# Varying a minibinder against a bacterial DNA polymerase

Our target was a bacterial DNA-directed DNA polymerase.

Target sequence: MAGARGGGSRGGPSASDVLGRTTLVTGKEEFFSERTVRAVRDAVRGYDAEAEISDAAASELTPGSLGELAAPSLFTATRCVVVRGLEDLPEGSVTGLLDYVAAPADDVALVLVHGGGQKGSGVLTKLRKIRAVTEVKSTEIKSHEYPAFAVSEARSVGARLDQQAASFLVEAVGRNLRALSAAVHQLASDFPDEQLTEERVGQYFGGRAEASSFAVADASFSGRRLAALEELRWALDGGASAPGITAAFAAGARSVARFKAATARGGGRSDNDLARDVGVPPWKVRSVRDQARGWSQDGLVAAIRAVAQADADVKGAASDAAYTLERLVLTITELREAARR

Starting binder: MSKKEKEKNKKEFEHFLRLQKKLIERIAMAVEITGNQELKDLLAEAEQSHKDFKAVENADDHSELVKKLQEELKRLIKKLYKILKKIAAELS

Co-folded model of the target and the binder:
Amino acid sequence: MAGARGGGSRGGPSASDVLGRTTLVTGKEEFFSERTVRAVRDAVRGYDAEAEISDAAASELTPGSLGELAAPSLFTATRCVVVRGLEDLPEGSVTGLLDYVAAPADDVALVLVHGGGQKGSGVLTKLRKIRAVTEVKSTEIKSHEYPAFAVSEARSVGARLDQQAASFLVEAVGRNLRALSAAVHQLASDFPDEQLTEERVGQYFGGRAEASSFAVADASFSGRRLAALEELRWALDGGASAPGITAAFAAGARSVARFKAATARGGGRSDNDLARDVGVPPWKVRSVRDQARGWSQDGLVAAIRAVAQADADVKGAASDAAYTLERLVLTITELREAARR
Amino acid sequence: MSKKEKEKNKKEFEHFLRLQKKLIERIAMAVEITGNQELKDLLAEAEQSHKDFKAVENADDHSELVKKLQEELKRLIKKLYKILKKIAAELS
């Protein structure tokens, strides 16, 4: 039963799940490990609002200090002890820890955090055999699992986020668990009633600034110069960052390049197949197809170079990012116009 | 209604009984150190409460008993901290 968090999916573990027991947290993903530590602490404090919380490094544990962590407290009824860096537990303290874990105090919740490597793995093997131990794994997730994480985050707060909307959110926010969690919680708060669709996420993700950044790039790679300049003005007025706008151009260039590569082999592909190959939502495939018709290989290479230069300029000591971005719009639309002819 | 649910509720009730016993031991230690009358009264109250819940330990269904005992523990803990805060204030 790896990752057994008891019935905690609706608000974390109960006090009876953690008091008189050891929660063994293992894995390389610190975001998940700290979430588990917080959940245990909150469960203990829900039972006893004045519970003592102790945080100790395993490397500093001695038999005497371990005994103090487990000893009755005169002025607190309940304790939660968090021991971090279990991989660094001194050899001389292993036996004392195992003896405590095998016969734990009923009013103490012990949390042991191990970083997931091979160091100290022998202690983990012994801990896993003890009845009073519940292991919670904090495994890093793979890049393709980030949309599912976003869906799960929405579910945890009673919201529904469809798969397409989740994929869009990950693309826009990036592969950052903390940022994704925050974004999902904000969306759920702003739209408490129904399913969070791709349209809803697009409307509220990052506000006007983020949506406008993609609109600037889309108009530019479509060759719509006046529309792109208008979108750039709106994006800057709405607070879009210059690096965010150049990132949107880089994403646009990649989509066009991938589309051309995917269709160069011939043979008809469905829009769903192309979306997967290009890395865009299915609803965007038609737009990218229309963009790609207007781009030559040489023009696209030049566009990619222009985007890279603009990105460097807005991140460097350049004094006028708005001017740099206006020049980028003009350059991209000119490169497309020249290629079409 | 299921055998599994009855066993889970019984084990949870027994767990809270052990927590109550631990709380009583801590109140008793505080009484021994301070001699405080409010703590003596709380100790007597907690001991009677434990005796009452222990007497129904072998009930057929623990679901309501678990809830009552958990609320009792929270109540006793709040009383303990209120008294301890008074004692700390008097010593400063």
């Amino acid at each position: 039963m790896a990752g057994a968090r008891g019935g905690g999916s609706r608000g974390g573990p109960s006090a009876s799940d953690v008091l008189g027991r050891t929660t063994l947290v293992t894995g390389k993903e610190e975001f998940f490990s700290e979430r588990t530590v917080r959940a245990v602490r909150d469960a203990v404090r829900g039972y006893d609002a004045e519970a003592e919380i102790s945080d100790a490094a395993a490397s500093e544990l001695t038999p005497g200090s371990l005994g103090e962590l487990a000893a009755p407290s005169l002025f607190t009824a309940t304790r939660c002890v968090v021991v971090r860096g279990l991989e660094d537990l001194p050899e001389g303290s292993v036996t004392g820890l195992l003896d405590y874990v095998a016969a734990p105090a009923d009013d103490v919740a012990l949390v042991l955090v191990h970083g997931g490597g091979q160091k100290g793995s022998g202690v983990l093997t012994k801990l896993r055999k003890i009845r009073a131990v519940t292991e919670v794994k904090s495994t890093e997730i793979k890049s393709h699992e980030y949309p599912a994480f976003a869906v799960s985050e929405a579910r945890s707060v009673g919201a529904r986020l469809d798969q397409q909307a989740a994929s869009f959110l990950v693309e826009a926010v990036g592969r950052n668990l903390r940022a994704l969690s925050a974004a999902v919680h904000q969306l759920a708060s702003d739209f408490p009633d129904e399913q969070l669709t791709e349209e809803r996420v697009g409307q509220y993700f990052g506000g006007r600034a983020e949506a406008s950044s993609f609109a600037v790039a889309d108009a530019s790679f479509s060759g719509r110069r006046l529309a792109a300049l208008e979108e750039l003005r709106w994006a800057l007025d709405g607070g879009a960052s210059a690096p965010g706008i150049t990132a949107a151009f880089a994403a646009g260039a990649r989509s066009v390049a991938r589309f051309k590569a995917a269709t160069a082999r011939g043979g008809g592909r469905s829009d769903n197949d192309l979306a997967r190959d290009v890395g865009v939502p299915p609803w965007k495939v038609r737009s990218v197809r229309d963009q790609a018709r207007g781009w030559s290989q040489d023009g696209l290479v030049a566009a990619i170079r222009a985007v890279a230069q603009a990105d460097a300029d807005v991140k460097g000591a350049a004094s006028d990012a708005a001017y740099t971005l206006e020049r980028l719009v003009l350059t991209i639309t000119e490169l497309r116009e020249a290629a079409r002819r | 209604m299921s055998k599994k649910e009855k066993e889970k509720n019984k084990k949870e009730f027994e767990h809270f009984l052990r927590l109550q016993k631990k709380l009583i031991e801590r109140i008793a230690m505080a009484v021994e150190i301070t001699g405080n009358q409010e703590l003596k009264d709380l100790l007597a109250e907690a001991e009677q409460s434990h005796k009452d819940f222990k007497a129904v330990e072998n009930a057929d269904d623990h679901s309501e008993l678990v809830k009552k005992l958990q609320e009792e523990l929270k109540r006793l803990i709040k009383k303990l901290y209120k008294i301890l805060k008074k004692i700390a204030a008097e010593l400063s």

The structures and outcomes here came from a prediction model, not from measurement, and real binding may differ.

## 1. L73→N and L80→Y

We swapped in L73→N and L80→Y, both on helix 3, and ended up with a far stronger predicted binder. Leucine 73 had simply rested against target Y47; asparagine kept that contact and added a hydrogen bond. Leucine 80 had no steady partner, whereas tyrosine hydrogen-bonded to the backbone of target L74. Binder Q70 and K74 also settled against target Y47. We could not divide the credit, and the double mutant became the working design.

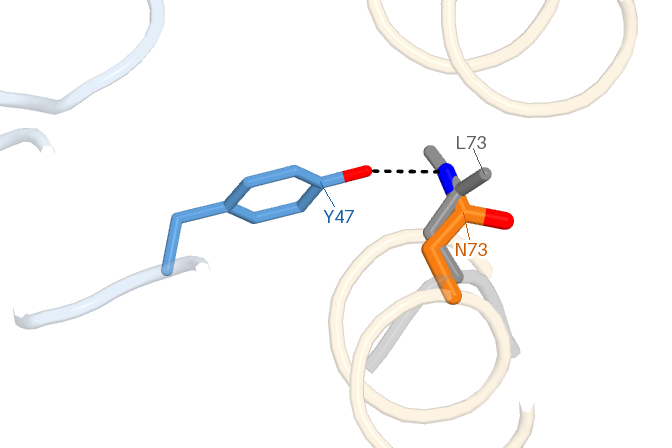
L73→N beside target Y47, with the old side chain gray, the new one orange and the target blue. In every panel, a dashed line is a polar contact in that particular model; some don't hold up in repeat predictions, and the text doesn't count them.

## 2. I77→L and Y81→R

Together, I77→L and Y81→R were a large loss for predicted binding. On helix 3, I77 had nestled against target Y47, D48 and A77. Binder Y81 had lain against target D48, E50 and T76, hydrogen-bonding to D48 and the A77 backbone. The mutant could not be placed reliably, leaving no new contacts to interpret.

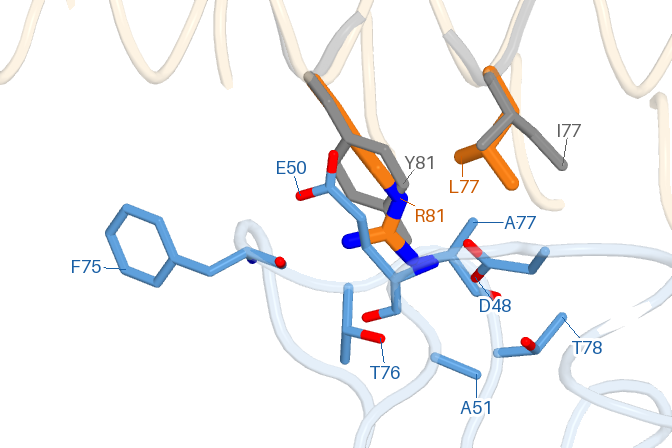
I77→L and Y81→R overlaid on the earlier pose, near target D48, E50, T76 and A77.

## 3. Y80→N and K85→R

For Y80→N with K85→R, the predicted outcome was a loss of affinity. Arginine preserved the salt bridge from helix 3 to target E50, but asparagine gave up the hydrogen bond to the target's L74 backbone. Binder R26 and L84 also lost their packing against target A77 and F75, respectively. Shorter reach at position 80 seemed the likelier cause, though it was not isolated.

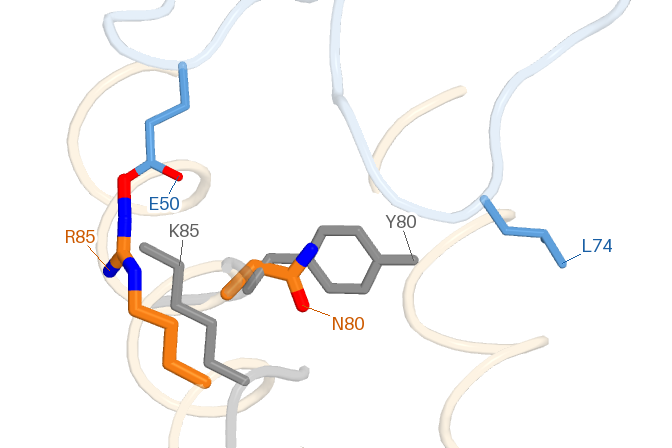
Y80→N and K85→R with target E50 and L74.

## 4. F16→A and L19→S

On helix 1, F16→A with L19→S was flagged for a large predicted affinity loss. Binder F16 had covered target S16 and Y47, while binder L19 had touched target Y47, D106 and D107. No dependable pose emerged, perhaps because the small replacements removed too much hydrophobic surface around target Y47.

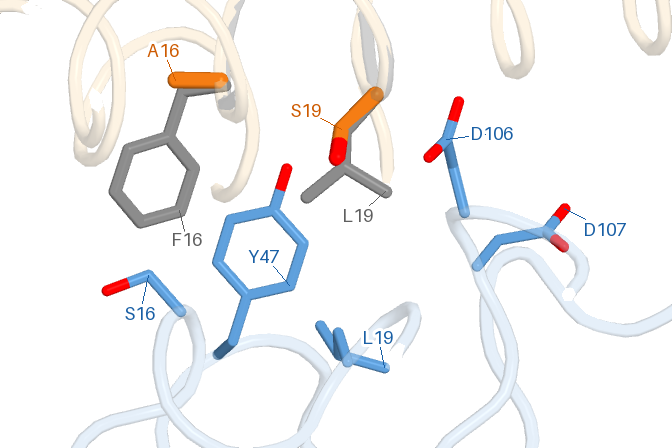
F16→A and L19→S overlaid on the earlier pose, near target S16, Y47, D106 and D107.

## 5. L23→M and I77→V

The mutant with L23→M and I77→V was expected to bind far worse. Position 23, on helix 1, only grazed target A77 with either side chain. Valine 77, a carbon smaller than isoleucine, kept target A77 but lost Y47 and D48, and binder Q70 also let go of Y47. That pointed toward underfilling at position 77, without clearing the methionine.

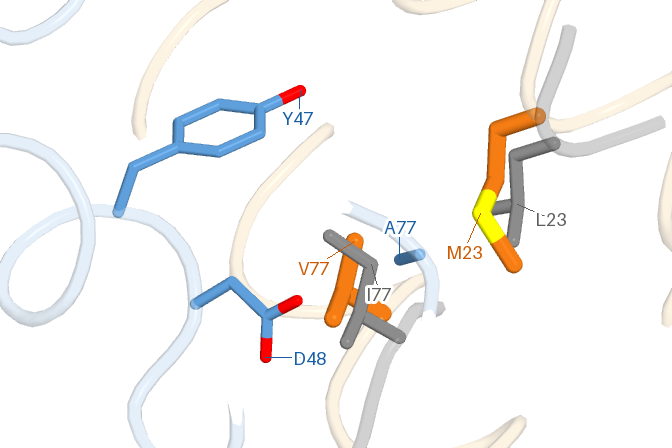
L23→M and I77→V with target Y47, D48 and A77.

## 6. L19→Q and Y81→R

With L19→Q and Y81→R swapped in, the binder ended up far weaker in the prediction. Glutamine put a polar amide where leucine had met target Y47, and arginine removed the ring beside target D48 and E50. Without a trustworthy pose, we could not trace either effect.

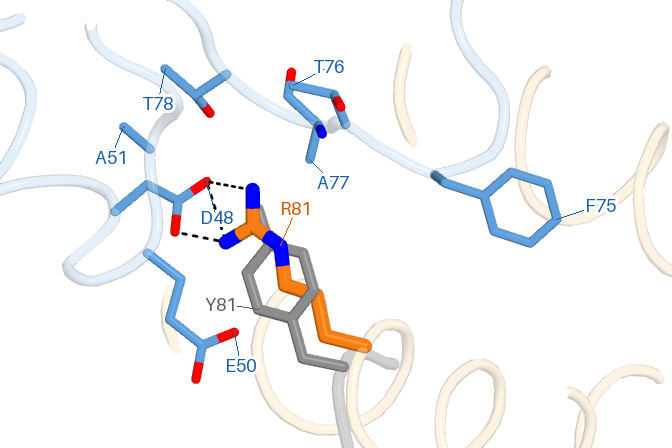
Y81→R near target D48, E50, T76 and A77.

## 7. Y81→K

Y81→K alone was a large loss for computed binding. You might have expected lysine to suit the target's acidic D48 and E50, yet no convincing bound arrangement appeared. Apparently a flexible, charged chain could not stand in for the tyrosine's flat ring and hydrogen-bonding hydroxyl.

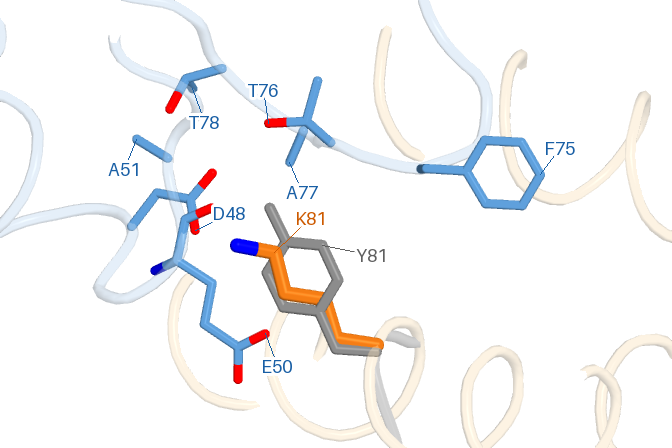
Y81→K overlaid on the earlier pose, near target D48, E50, T76 and A77.

## 8. M29→L and Y81→N

For M29→L with Y81→N, the prediction was lower affinity. On helix 1, leucine leaned on target L74 as methionine had. Asparagine 81 still hydrogen-bonded to target D48 and touched E50, but no longer reached T76 or the A77 backbone. Its smaller footprint plausibly mattered, although leucine could have contributed.

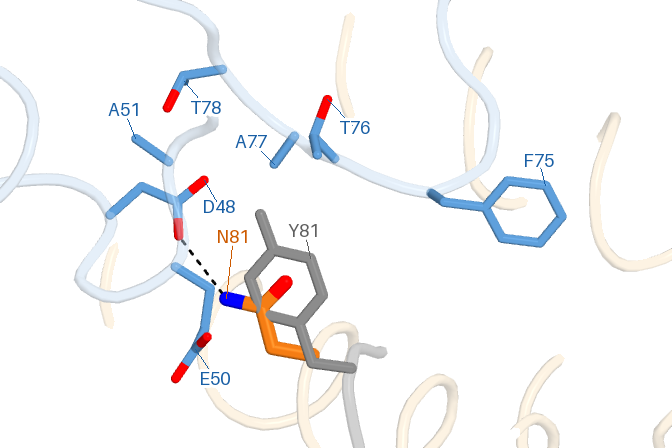
Y81→N near target D48, E50, T76 and A77.

## 9. Y81→R

Y81→R by itself drew a flag for a predicted affinity loss. Arginine formed a salt bridge with target D48, touched E50 and hydrogen-bonded to its backbone, but abandoned T76 and A77. Charge pairing seemed a poor trade for tyrosine's fit. The drop was milder than in mutants 2 and 6, suggesting that I77→L and L19→Q had added harm of their own.

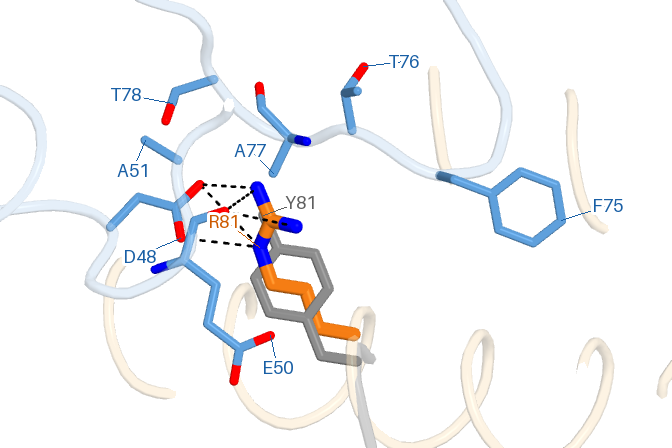
Y81→R with target D48, E50, T76 and A77.

## 10. K22→R

The K22→R mutant bound the target better in the model. On helix 1, lysine had only brushed target D106 and D107. Arginine lay against D107 and formed a salt bridge, presumably helped by its longer reach and broad charged tip. Binder L19 picked up the target's own L19, while binder H15 stopped packing there and binder L84 left target F75. We carried this mutant forward as the working design.

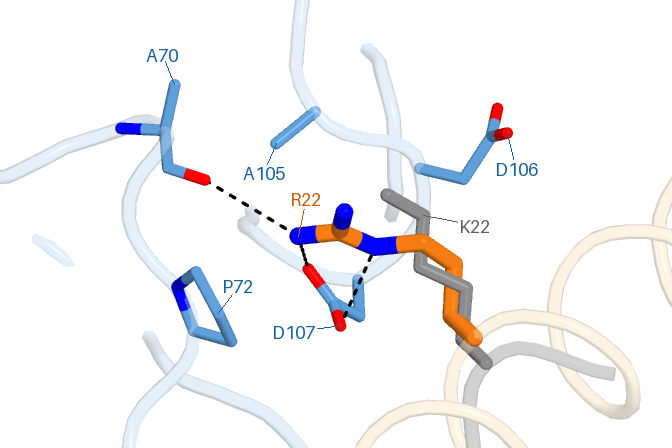
K22→R near target P72, D106 and D107.

## 11. A30→V

Swapping in A30→V left us with a weaker predicted binder. At this helix 1 position, both side chains merely skimmed target L74. Elsewhere, binder H15 took over from binder L19 in packing against target L19, and binder Y81 lost a hydrogen bond to target T76. These shifts did not clearly explain the result.

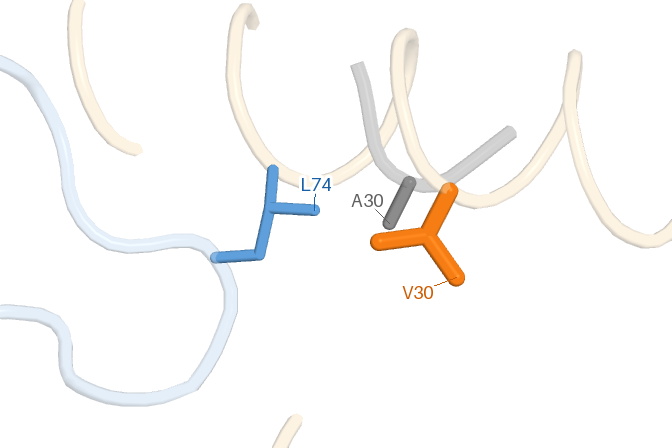
A30→V beside target L74.

## 12. I33→L and K74→Y

I33→L with K74→Y was a large loss for modelled binding. I33, on helix 1, had scarcely met target L74, whereas K74, on helix 3, had rested on target Y47. A bulky ring might have crowded that site, but the pose was too uncertain to blame either replacement.

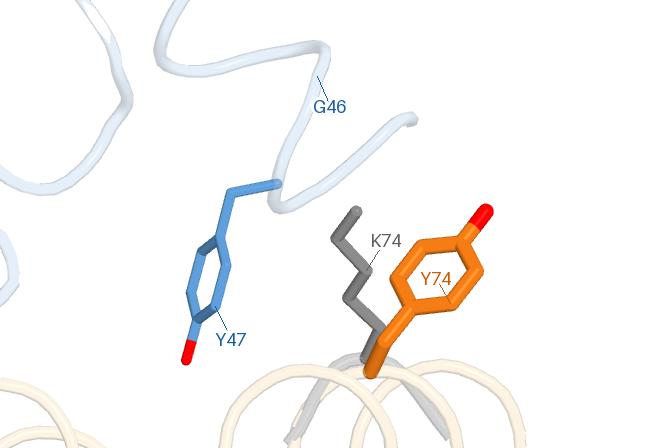
K74→Y overlaid on the earlier pose, beside target G46 and Y47.

## 13. H15→L and Q70→E

For H15→L with Q70→E, the predicted outcome was a gain of affinity. On helix 1, leucine surrendered histidine's hydrogen bond to the target's L19 backbone, kept contact with S16 and added D106. On helix 3, glutamate touched target Y47 as glutamine had. Binder L19 lost target L19, and binder Y81 lost its hydrogen bond to target T76, just as in mutant 11, so those contacts hardly seemed decisive. Leucine's packing may have helped, but neither replacement was tested alone. Both entered the working design.

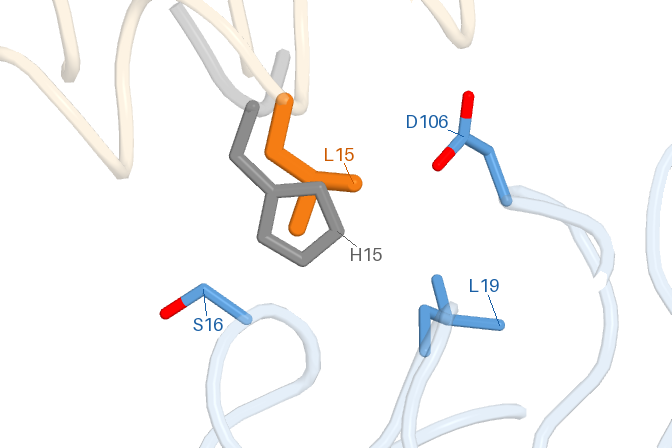
H15→L with target S16, L19 and D106.

## 14. L19→I and N73→W

The flag on L19→I with N73→W was a large expected affinity loss. Isoleucine retained leucine's partners and added target L19. Tryptophan hydrogen-bonded to the backbone of target Y47 and spread across Y47, A77 and T78. Why didn't more contact help? Binder I77 lost target Y47, so the big ring perhaps disturbed its neighbor, though isoleucine's branching could also have strained helix 1.

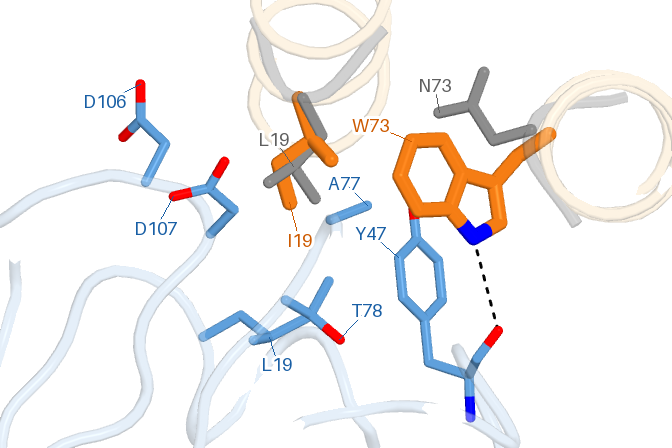
L19→I and N73→W with target L19, Y47, A77, T78, D106 and D107.

## 15. M29→W and N73→F

The mutant with M29→W and N73→F was predicted to bind far worse. Tryptophan kept target L74 and added S73. Phenylalanine touched target Y47 without asparagine's hydrogen bond, and binder I77 again lost Y47. That repetition hinted that position 73 had little room for a ring, although both aromatic replacements there came with a second change.

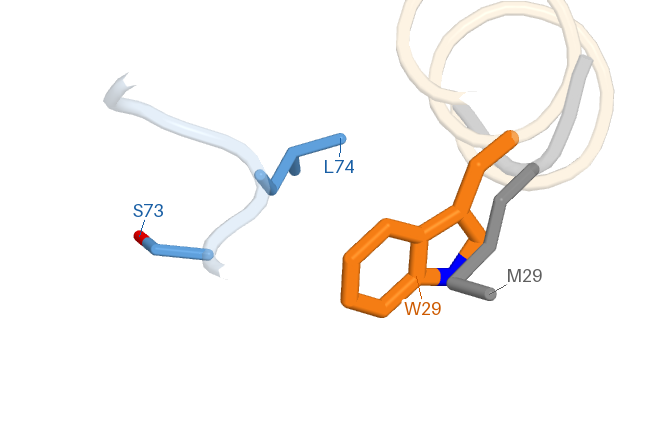
M29→W beside target S73 and L74.

## What this target wanted

The best design overall was mutant 13, predicted to bind far better than the start. It carried H15→L, K22→R, Q70→E, L73→N and L80→Y.

Final binder: MSKKEKEKNKKEFELFLRLQKRLIERIAMAVEITGNQELKDLLAEAEQSHKDFKAVENADDHSELVKKLEEENKRLIKKYYKILKKIAAELS

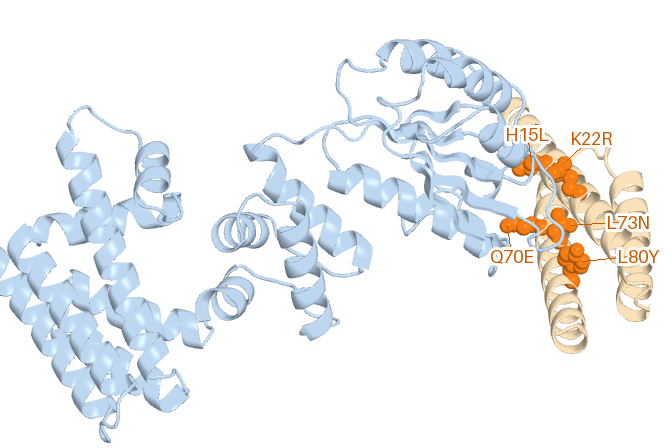
The final complex, with the target pale blue, the binder pale orange and side chains differing from the start as orange spheres.

So what did the predictions favor? First, a close fit around target Y47: hydrophobic F16, L19 and I77 from the binder, with a compact hydrogen-bonding N73, flanked by E70 and K74. Second, arginines on helix 1: R18 paired with target D106, and R22 and R26 with target D107, while binder L15 packed nearby. Third, tyrosines on helix 3: Y80 reached the target's L74 backbone, and Y81 spanned target D48, E50, T76 and A77, beside the salt bridge from binder K85 to target E50.

The predictions argued against lysine or arginine at binder position 81, despite its acidic surroundings, and against valine at 30. Less directly, the paired replacements warned against small or polar residues at 16 and 19, reshaping 77, shortening 80 or 81, and aromatic rings at 73 or 74.